# Substitutions in a minibinder for a DUF3848 domain-containing protein

The target is a DUF3848 domain-containing protein from Agathobacter rectalis.

Target sequence: MDENVIEIKKQVRKVIELLEQRIILEPNRPILKTLYDRYMKAEEIISSNEDISKIMISGGCRAYLDAFSDYMNPLLGEMDKAEKMLSNLKK

Starting binder: MLEELKRKLKKAETNAERMQVAIQFGKENPQYKDEAVKILIEHLEDDDSEDDLRHIIGIVRKELQ

Predicted structure:
């Protein structure tokens, strides 16, 4: 497995774990479920060696900023890292 | 103090992290809150859209008000 693919898979898993923790705290926020579902699909795509162009996590950091005001939450930074890694892989 | 801010901003990997660095610095050093915004603007990378960069700057201005 390519080293860059290993790294983005690890980053995607990190985001999933943070989303799971956040959903426990705020189960009635649909945007968190949407982000979670997208990241779970991203992990599936990567693990199945599918076309990475199918991954749809882009825009999640902005969606978070539009929905929440806890700007220091580490979830925000980890999502932005994952989106940047994906953008670099698609070059 | 401002050099430390610049180092942290250069070390950050993403504009979201740069936003977080600026917010924390400006809250810890209220005498430099205007400088924190100015220096953040100088260090934001253009790998986000201009609208997203403006959004980040607006958040920091609001948080340091």
């Amino acid at each position: 497995m390519d080293e860059n693919v290993i790294e983005i898979k690890k980053q995607v898993r990190k985001v999933i774990e943070l989303l799971e923790q956040r959903i426990i705290l705020e189960p009635n926020r649909p945007i968190l479920k949407t982000l979670y579902d997208r990241y779970m699909k991203a992990e599936e795509i990567i693990s199945s060696n599918e076309d990475i162009s199918k991954i749809m996590i882009s825009g999640g950091c902005r969606a978070y900023l539009d929905a929440f005001s806890d700007y220091m939450n580490p979830l925000l930074g980890e999502m932005d890292k994952a989106e940047k890694m994906l953008s670099n892989l698609k070059k | 103090m401002l050099e430390e801010l610049k180092r942290k901003l250069k070390k950050a990997e993403t504009n979201a992290e740069r936003m977080q660095v600026a917010i924390q610095f400006g809250k810890e050093n209220p005498q430099y809150k205007d400088e924190a915004v100015k220096i953040l603007i100088e260090h934001l990378e253009d790998d986000d859209s201009e609208d997203d960069l403006r959004h980040i700057i607006g958040i920091v201005r609001k948080e340091l008000q």

All structures here are computed, and every binding outcome is a prediction drawn from them, not a measurement.

## E17I

If we swap E17I into the starting binder, is it predicted to hold the target any differently?

Yes, it holds on far better in the model, and this candidate becomes the baseline. Glu17, in binder helix 2, forms a salt bridge with the target's Lys81; isoleucine packs against that lysine instead, as does the binder's Glu13. Around the target's Lys84, the binder's Asp48 gains a salt bridge, Asp47 trades one for packing, Glu13 loses a backbone hydrogen bond, and Arg18 no longer brings a like charge close. The gain may reflect both this rearrangement and the fit of isoleucine against lysine's hydrocarbon stem.

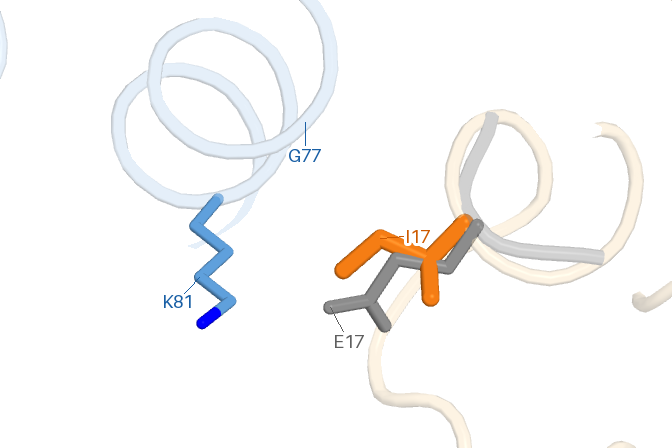
E17I beside the target's Gly77 and Lys81, with the old side chain gray, the new one orange and target residues blue. Throughout, dashed lines are the polar contacts of just the one model drawn; the discussion ignores those that don't recur across predictions.

## D47I+D52Y

Would D47I+D52Y be a stronger or a weaker candidate for binding?

Much weaker, the prediction suggests, with no reliable placement on the target. In the baseline, the binder's loop residue Asp47 rests against the target's Lys84, while Asp52 in helix 4 forms a salt bridge with the target's Arg62. Both replacements remove negative charge near a positive partner, but their effects cannot be separated.

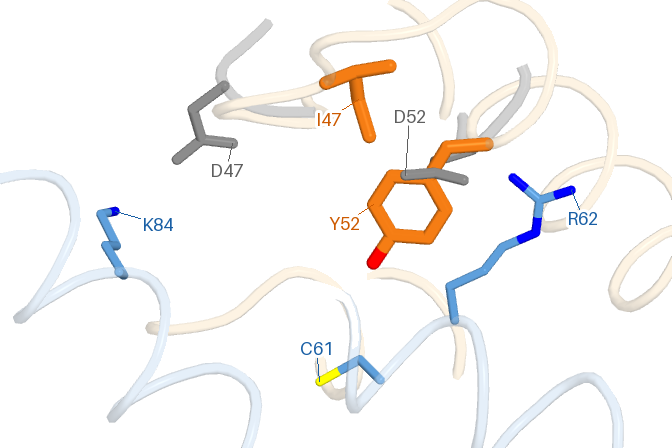
D47I+D52Y with the target's Cys61, Arg62 and Lys84.

## D51R+E63L

Would you expect D51R+E63L to destabilise the complex?

Yes, severe destabilisation is predicted, and the binding arrangement becomes uncertain. Both positions lie in binder helix 4, where Asp51 pairs with the target's Arg62 and Glu63 leans on the target's Tyr71. An arginine facing another arginine could turn attraction into repulsion, although Leu63 may contribute too.

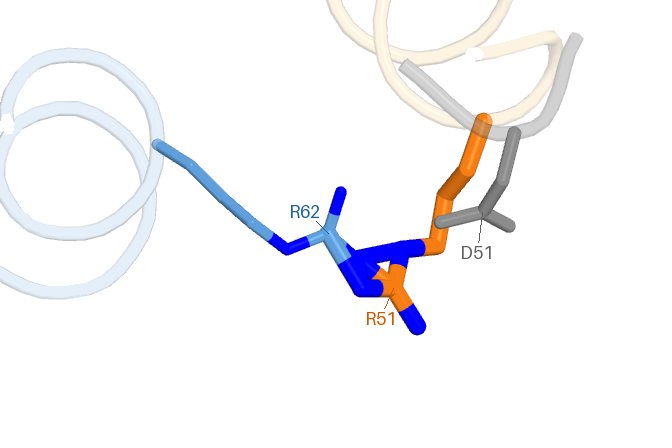
D51R and the target's Arg62.

## M19I

Would you keep M19I or drop it?

Drop it; predicted binding suffers badly. Met19, in binder helix 2, packs against the target's Tyr71, and with isoleucine there the model finds no convincing complex. Both side chains are hydrophobic, so shape is the likely issue: methionine is long and flexible, whereas isoleucine branches next to the backbone.

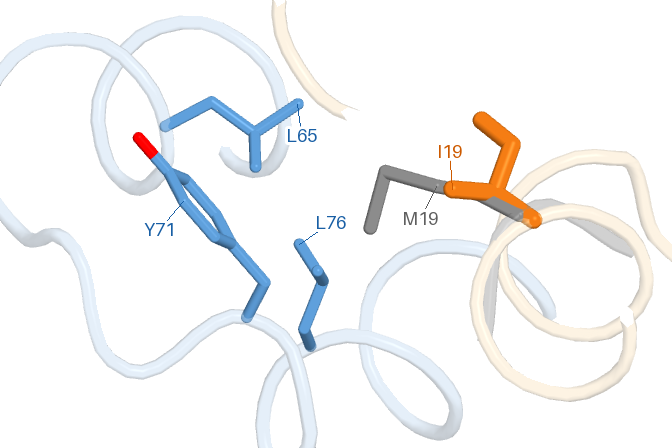
M19I overlaid on the baseline's pose, with the target's Leu65, Tyr71 and Leu76.

## M19I+D47E

With M19I+D47E, does the binder's modelled hold change?

Yes, it is far weaker in the model, again without a dependable pose. The binder's Met19, which meets the target's Tyr71, is replaced as before, while Asp47, beside the target's Lys84, becomes longer but keeps its charge. M19I alone is enough for such a loss, so we learn only that Glu47 does not rescue it.

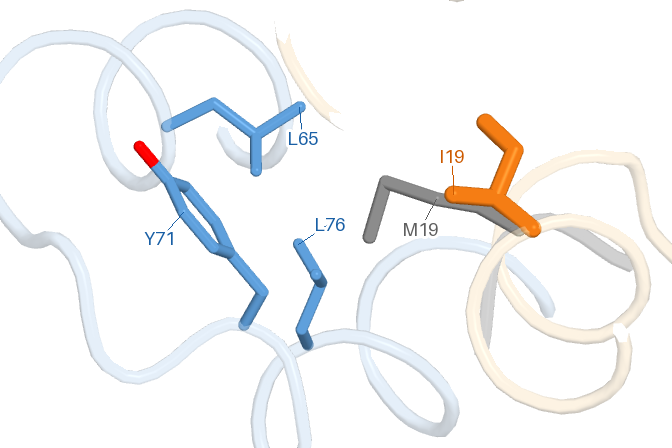
M19I superimposed on the baseline's pose, near the target's Leu65, Tyr71 and Leu76.

## A16P+I17L

Is A16P+I17L likely to bind more strongly or more weakly?

Far more weakly, by prediction, and its position on the target is unresolved. In binder helix 2, Ala16 packs against the target's Asp80 and makes a backbone hydrogen bond to it, while Ile17 touches the target's Lys81. Proline has no amide hydrogen to donate, which could break that bond, but leucine's different shape may also matter.

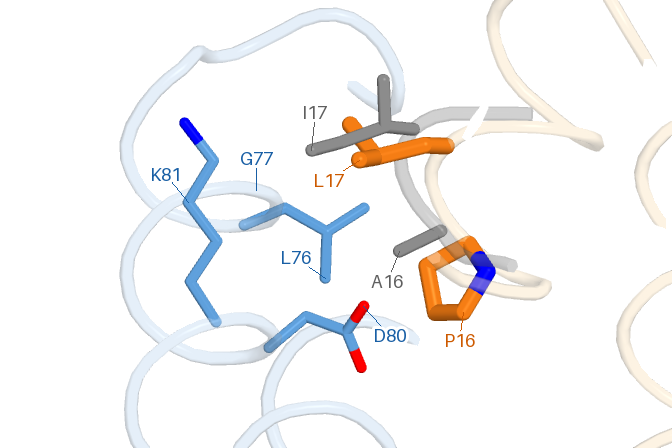
A16P+I17L with the target's Leu76, Gly77, Asp80 and Lys81.

## E13K+E63D

Should E13K+E63D make the complex less stable?

Yes, much less stable in the prediction, which yields no trustworthy pose. The binder's loop residue Glu13 forms a salt bridge with the target's Lys81, so a lysine there might be repelled. Shortening the binder's Glu63 could also pull it away from the target's Tyr71. Either or both may be responsible.

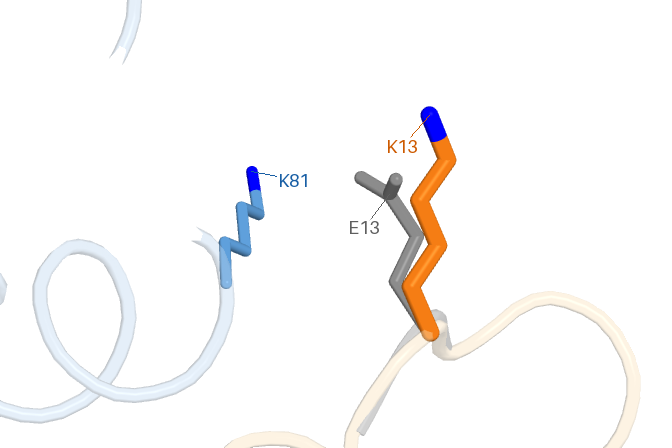
E13K laid onto the baseline's pose, beside the target's Lys81.

## T14V+A16I

Is T14V+A16I one to keep or to drop?

Keep it; predicted binding improves greatly, making this the new baseline. In the binder's loop, Thr14 hydrogen-bonds to the target's Asp80 and packs against Asp80 and Lys81. Valine gives up the bond but extends the packing to the target's Lys84. The binder's Ile16 preserves alanine's contacts with Asp80, including the backbone hydrogen bond, and also reaches the target's Leu76. Although the binder's Ile17 leaves Lys81, broader nonpolar packing plausibly explains the gain, which belongs to the pair.

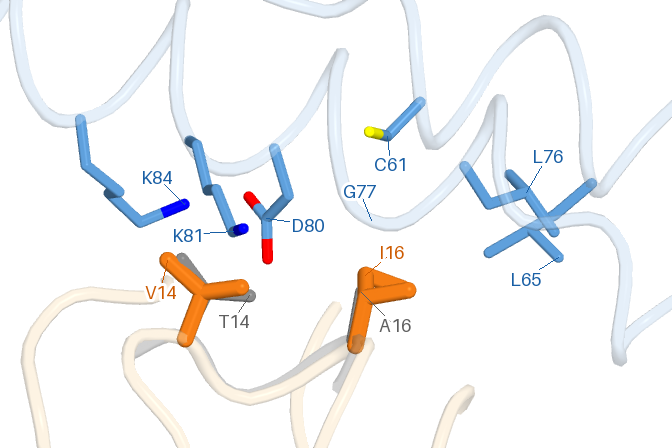
T14V+A16I with nearby target residues, including Leu76, Asp80, Lys81 and Lys84.

## D48E+E63R

If we introduce D48E+E63R, is the predicted grip any different?

Yes, the modelled grip is far weaker, and no clear pose emerges. The binder's loop residue Asp48 forms a salt bridge with the target's Lys84 while sitting near the target's like-charged Asp80, a balance that a longer side chain might upset. Arginine also reverses the charge at binder position 63, against the target's Tyr71. Neither substitution is tested alone.

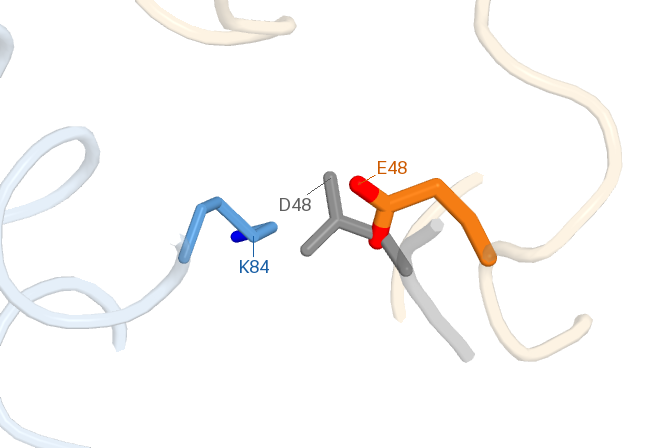
D48E overlaid on the baseline's pose, next to the target's Lys84.

## Q20V

Would Q20V make a stronger or a weaker binder?

A much weaker one is predicted. Gln20, in binder helix 2, hydrogen-bonds to the backbone of the target's Tyr71 and Asn73 and packs against Met72. Valine touches Tyr71 and Met72, but its side chain cannot form hydrogen bonds. The binder's Gln24 gains contact with Met72, while its Ile17 loses contact with the target's Gly77. Extra packing apparently cannot replace polar anchoring to this target loop.

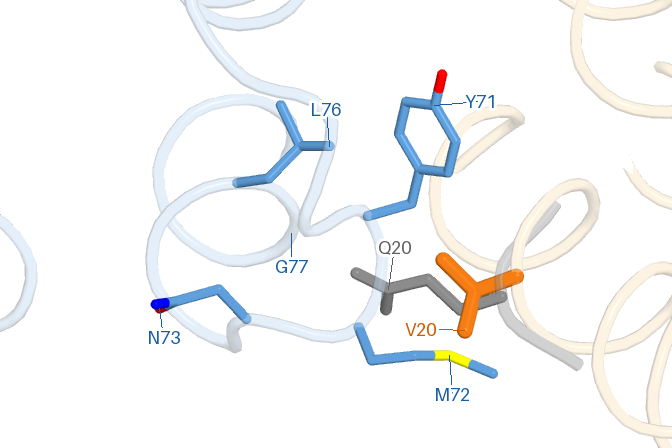
Q20V with the target's Tyr71, Met72, Asn73, Leu76 and Gly77.

## V14S+D47F

Do you expect V14S+D47F to unsettle the complex?

Yes, it is predicted to be far less stable. Serine at binder position 14 hydrogen-bonds to the target's Asp80 but loses valine's packing across Asp80, Lys81 and Lys84. The binder's Glu13 also loses its contacts with Lys81, and its Ile16 loses the backbone bond to Asp80. Phe47 still rests on Lys84, as aspartate does. The loosening around position 14 is a plausible cause, though Phe47 cannot be cleared.

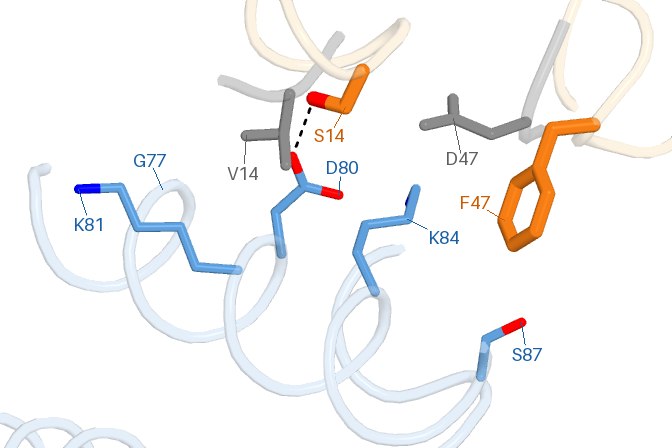
V14S+D47F with the target's Gly77, Asp80, Lys81, Lys84 and Ser87.

## E13W+Q20V

Would you carry E13W+Q20V forward or set it aside?

Set it aside; computed binding falls sharply, and the model cannot place the binder with confidence. Tryptophan removes the charge that pairs the binder's Glu13 with the target's Lys81, and valine again removes the side chain that bonds to the target's loop backbone. Since Q20V alone causes a large loss, tryptophan's own effect remains unclear.

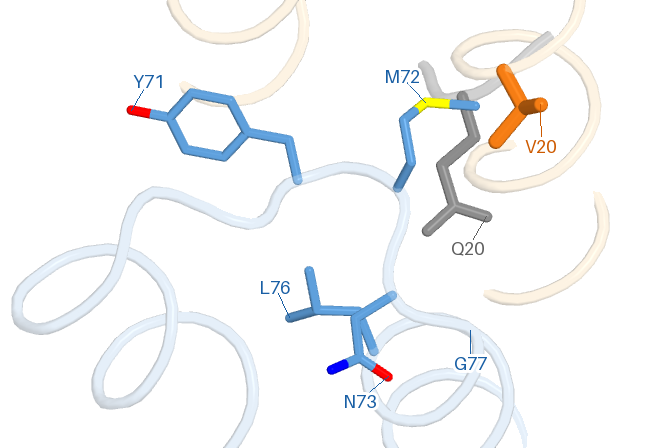
Q20V superimposed on the baseline's pose, with the target's Tyr71, Met72, Asn73, Leu76 and Gly77.

## D47A+H55Q

Does swapping in D47A+H55Q alter the predicted hold?

Yes, it weakens in the model, and the baseline stays. His55, in binder helix 4, hydrogen-bonds to the target's Arg62 and packs against Arg62 and Leu65. Glutamine keeps the Leu65 contact but leaves Arg62 and bonds to the target's Asp66. The binder's Ala47 still touches the target's Lys84, though without a charge. Losing contact with Arg62 may explain the decline, but so may the neutral alanine.

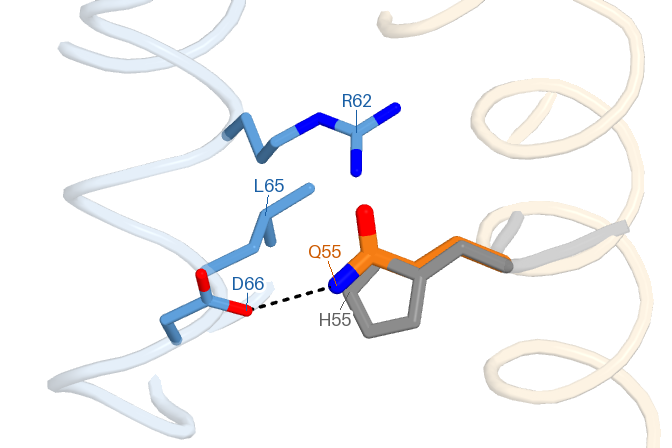
H55Q with the target's Arg62, Leu65 and Asp66.

## E13S

Is E13S a stronger or a weaker candidate?

Neither; predicted binding is about equal, so the baseline is retained. The binder's Glu13 packs against the target's Lys81 and forms a salt bridge with it, whereas serine only grazes it. That bridge seems dispensable here, perhaps because exposed charges are nearly as well satisfied by water. Its loss alone is therefore unlikely to explain the earlier candidates with Lys13 or Trp13.

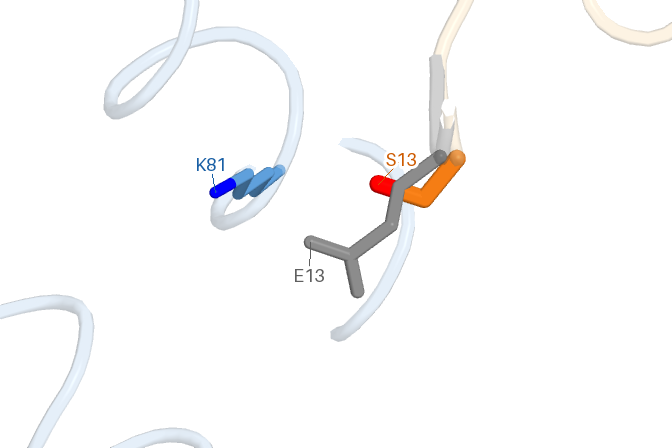
E13S beside the target's Lys81.

## I16Y+D51Q

Would you expect I16Y+D51Q to destabilise the complex?

Yes, the prediction is a less stable complex. The binder's Tyr16 retains isoleucine's contacts and adds the target's Cys61 and Leu65. However, Gln51 replaces a salt bridge to the target's Arg62 with only a glancing contact. The binder's His55 also loses its hydrogen bond to Arg62, and its Ile59 leaves Leu65. Helix 4 appears to loosen, whether from the missing charge, tyrosine's bulk or both.

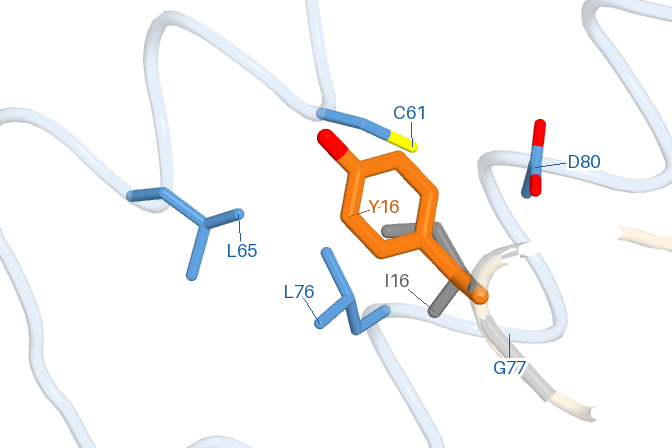
I16Y with the target's Cys61, Leu65, Leu76, Gly77 and Asp80.

## I17F+M19F

Would you keep or drop I17F+M19F?

Drop it; predicted binding declines. The binder's Phe17 keeps isoleucine's contact with the target's Gly77 and adds Lys81, while Phe19 keeps methionine's contact with the target's Tyr71 and adds Leu65. The binder's Ile16 gains Gly77, and its Glu13 stops packing on Lys81. These mostly added contacts do not explain the decline, though rigid rings may fit less comfortably.

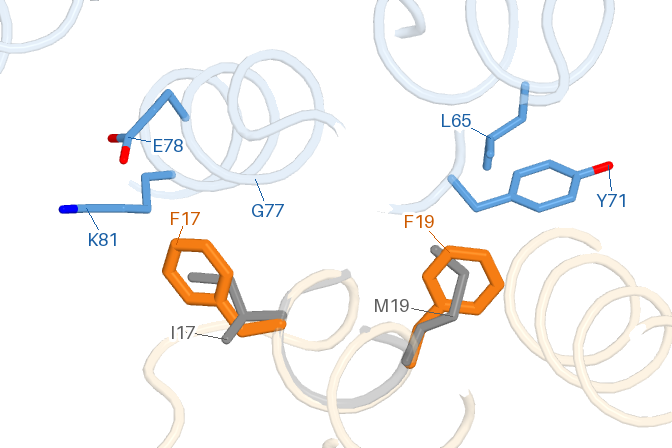
I17F+M19F with the target's Leu65, Tyr71, Gly77, Glu78 and Lys81.

## The final binder and what the target favors

The best design carries T14V+A16I+E17I and is predicted to bind far better than the starting binder, with a confidently modelled interface.

Final binder: MLEELKRKLKKAEVNIIRMQVAIQFGKENPQYKDEAVKILIEHLEDDDSEDDLRHIIGIVRKELQ

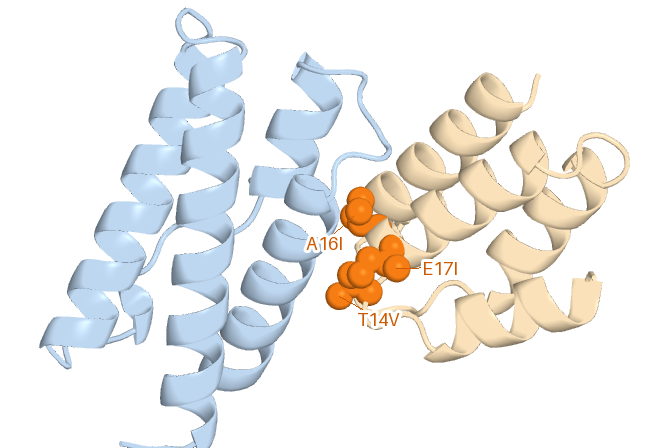
The final complex, with the target pale blue, the binder pale orange and side chains that differ from the start as orange spheres.

The predictions favor moderately sized nonpolar side chains along the target helix from Leu76 to Lys84: valine at binder position 14 together with isoleucine at 16, and isoleucine at 17. Against the target's Tyr71 to Asn73 loop, they favor flexible methionine at binder position 19 and hydrogen-bonding glutamine at 20. Isoleucine at 19 and valine at 20 are each costly alone.

With less certainty, because these positions change only in pairs, the predictions favor keeping the binder's Asp51, Asp52 and His55 around the target's Arg62, its Asp47 and Asp48 near the target's Lys84, and its Glu63 against the target's Tyr71. Binder position 13 tolerates serine. Candidates with proline at 16, positive charges facing the target's Arg62 or Lys81, or aromatic rings added merely for more contact all fare worse in the predictions, though always alongside another substitution.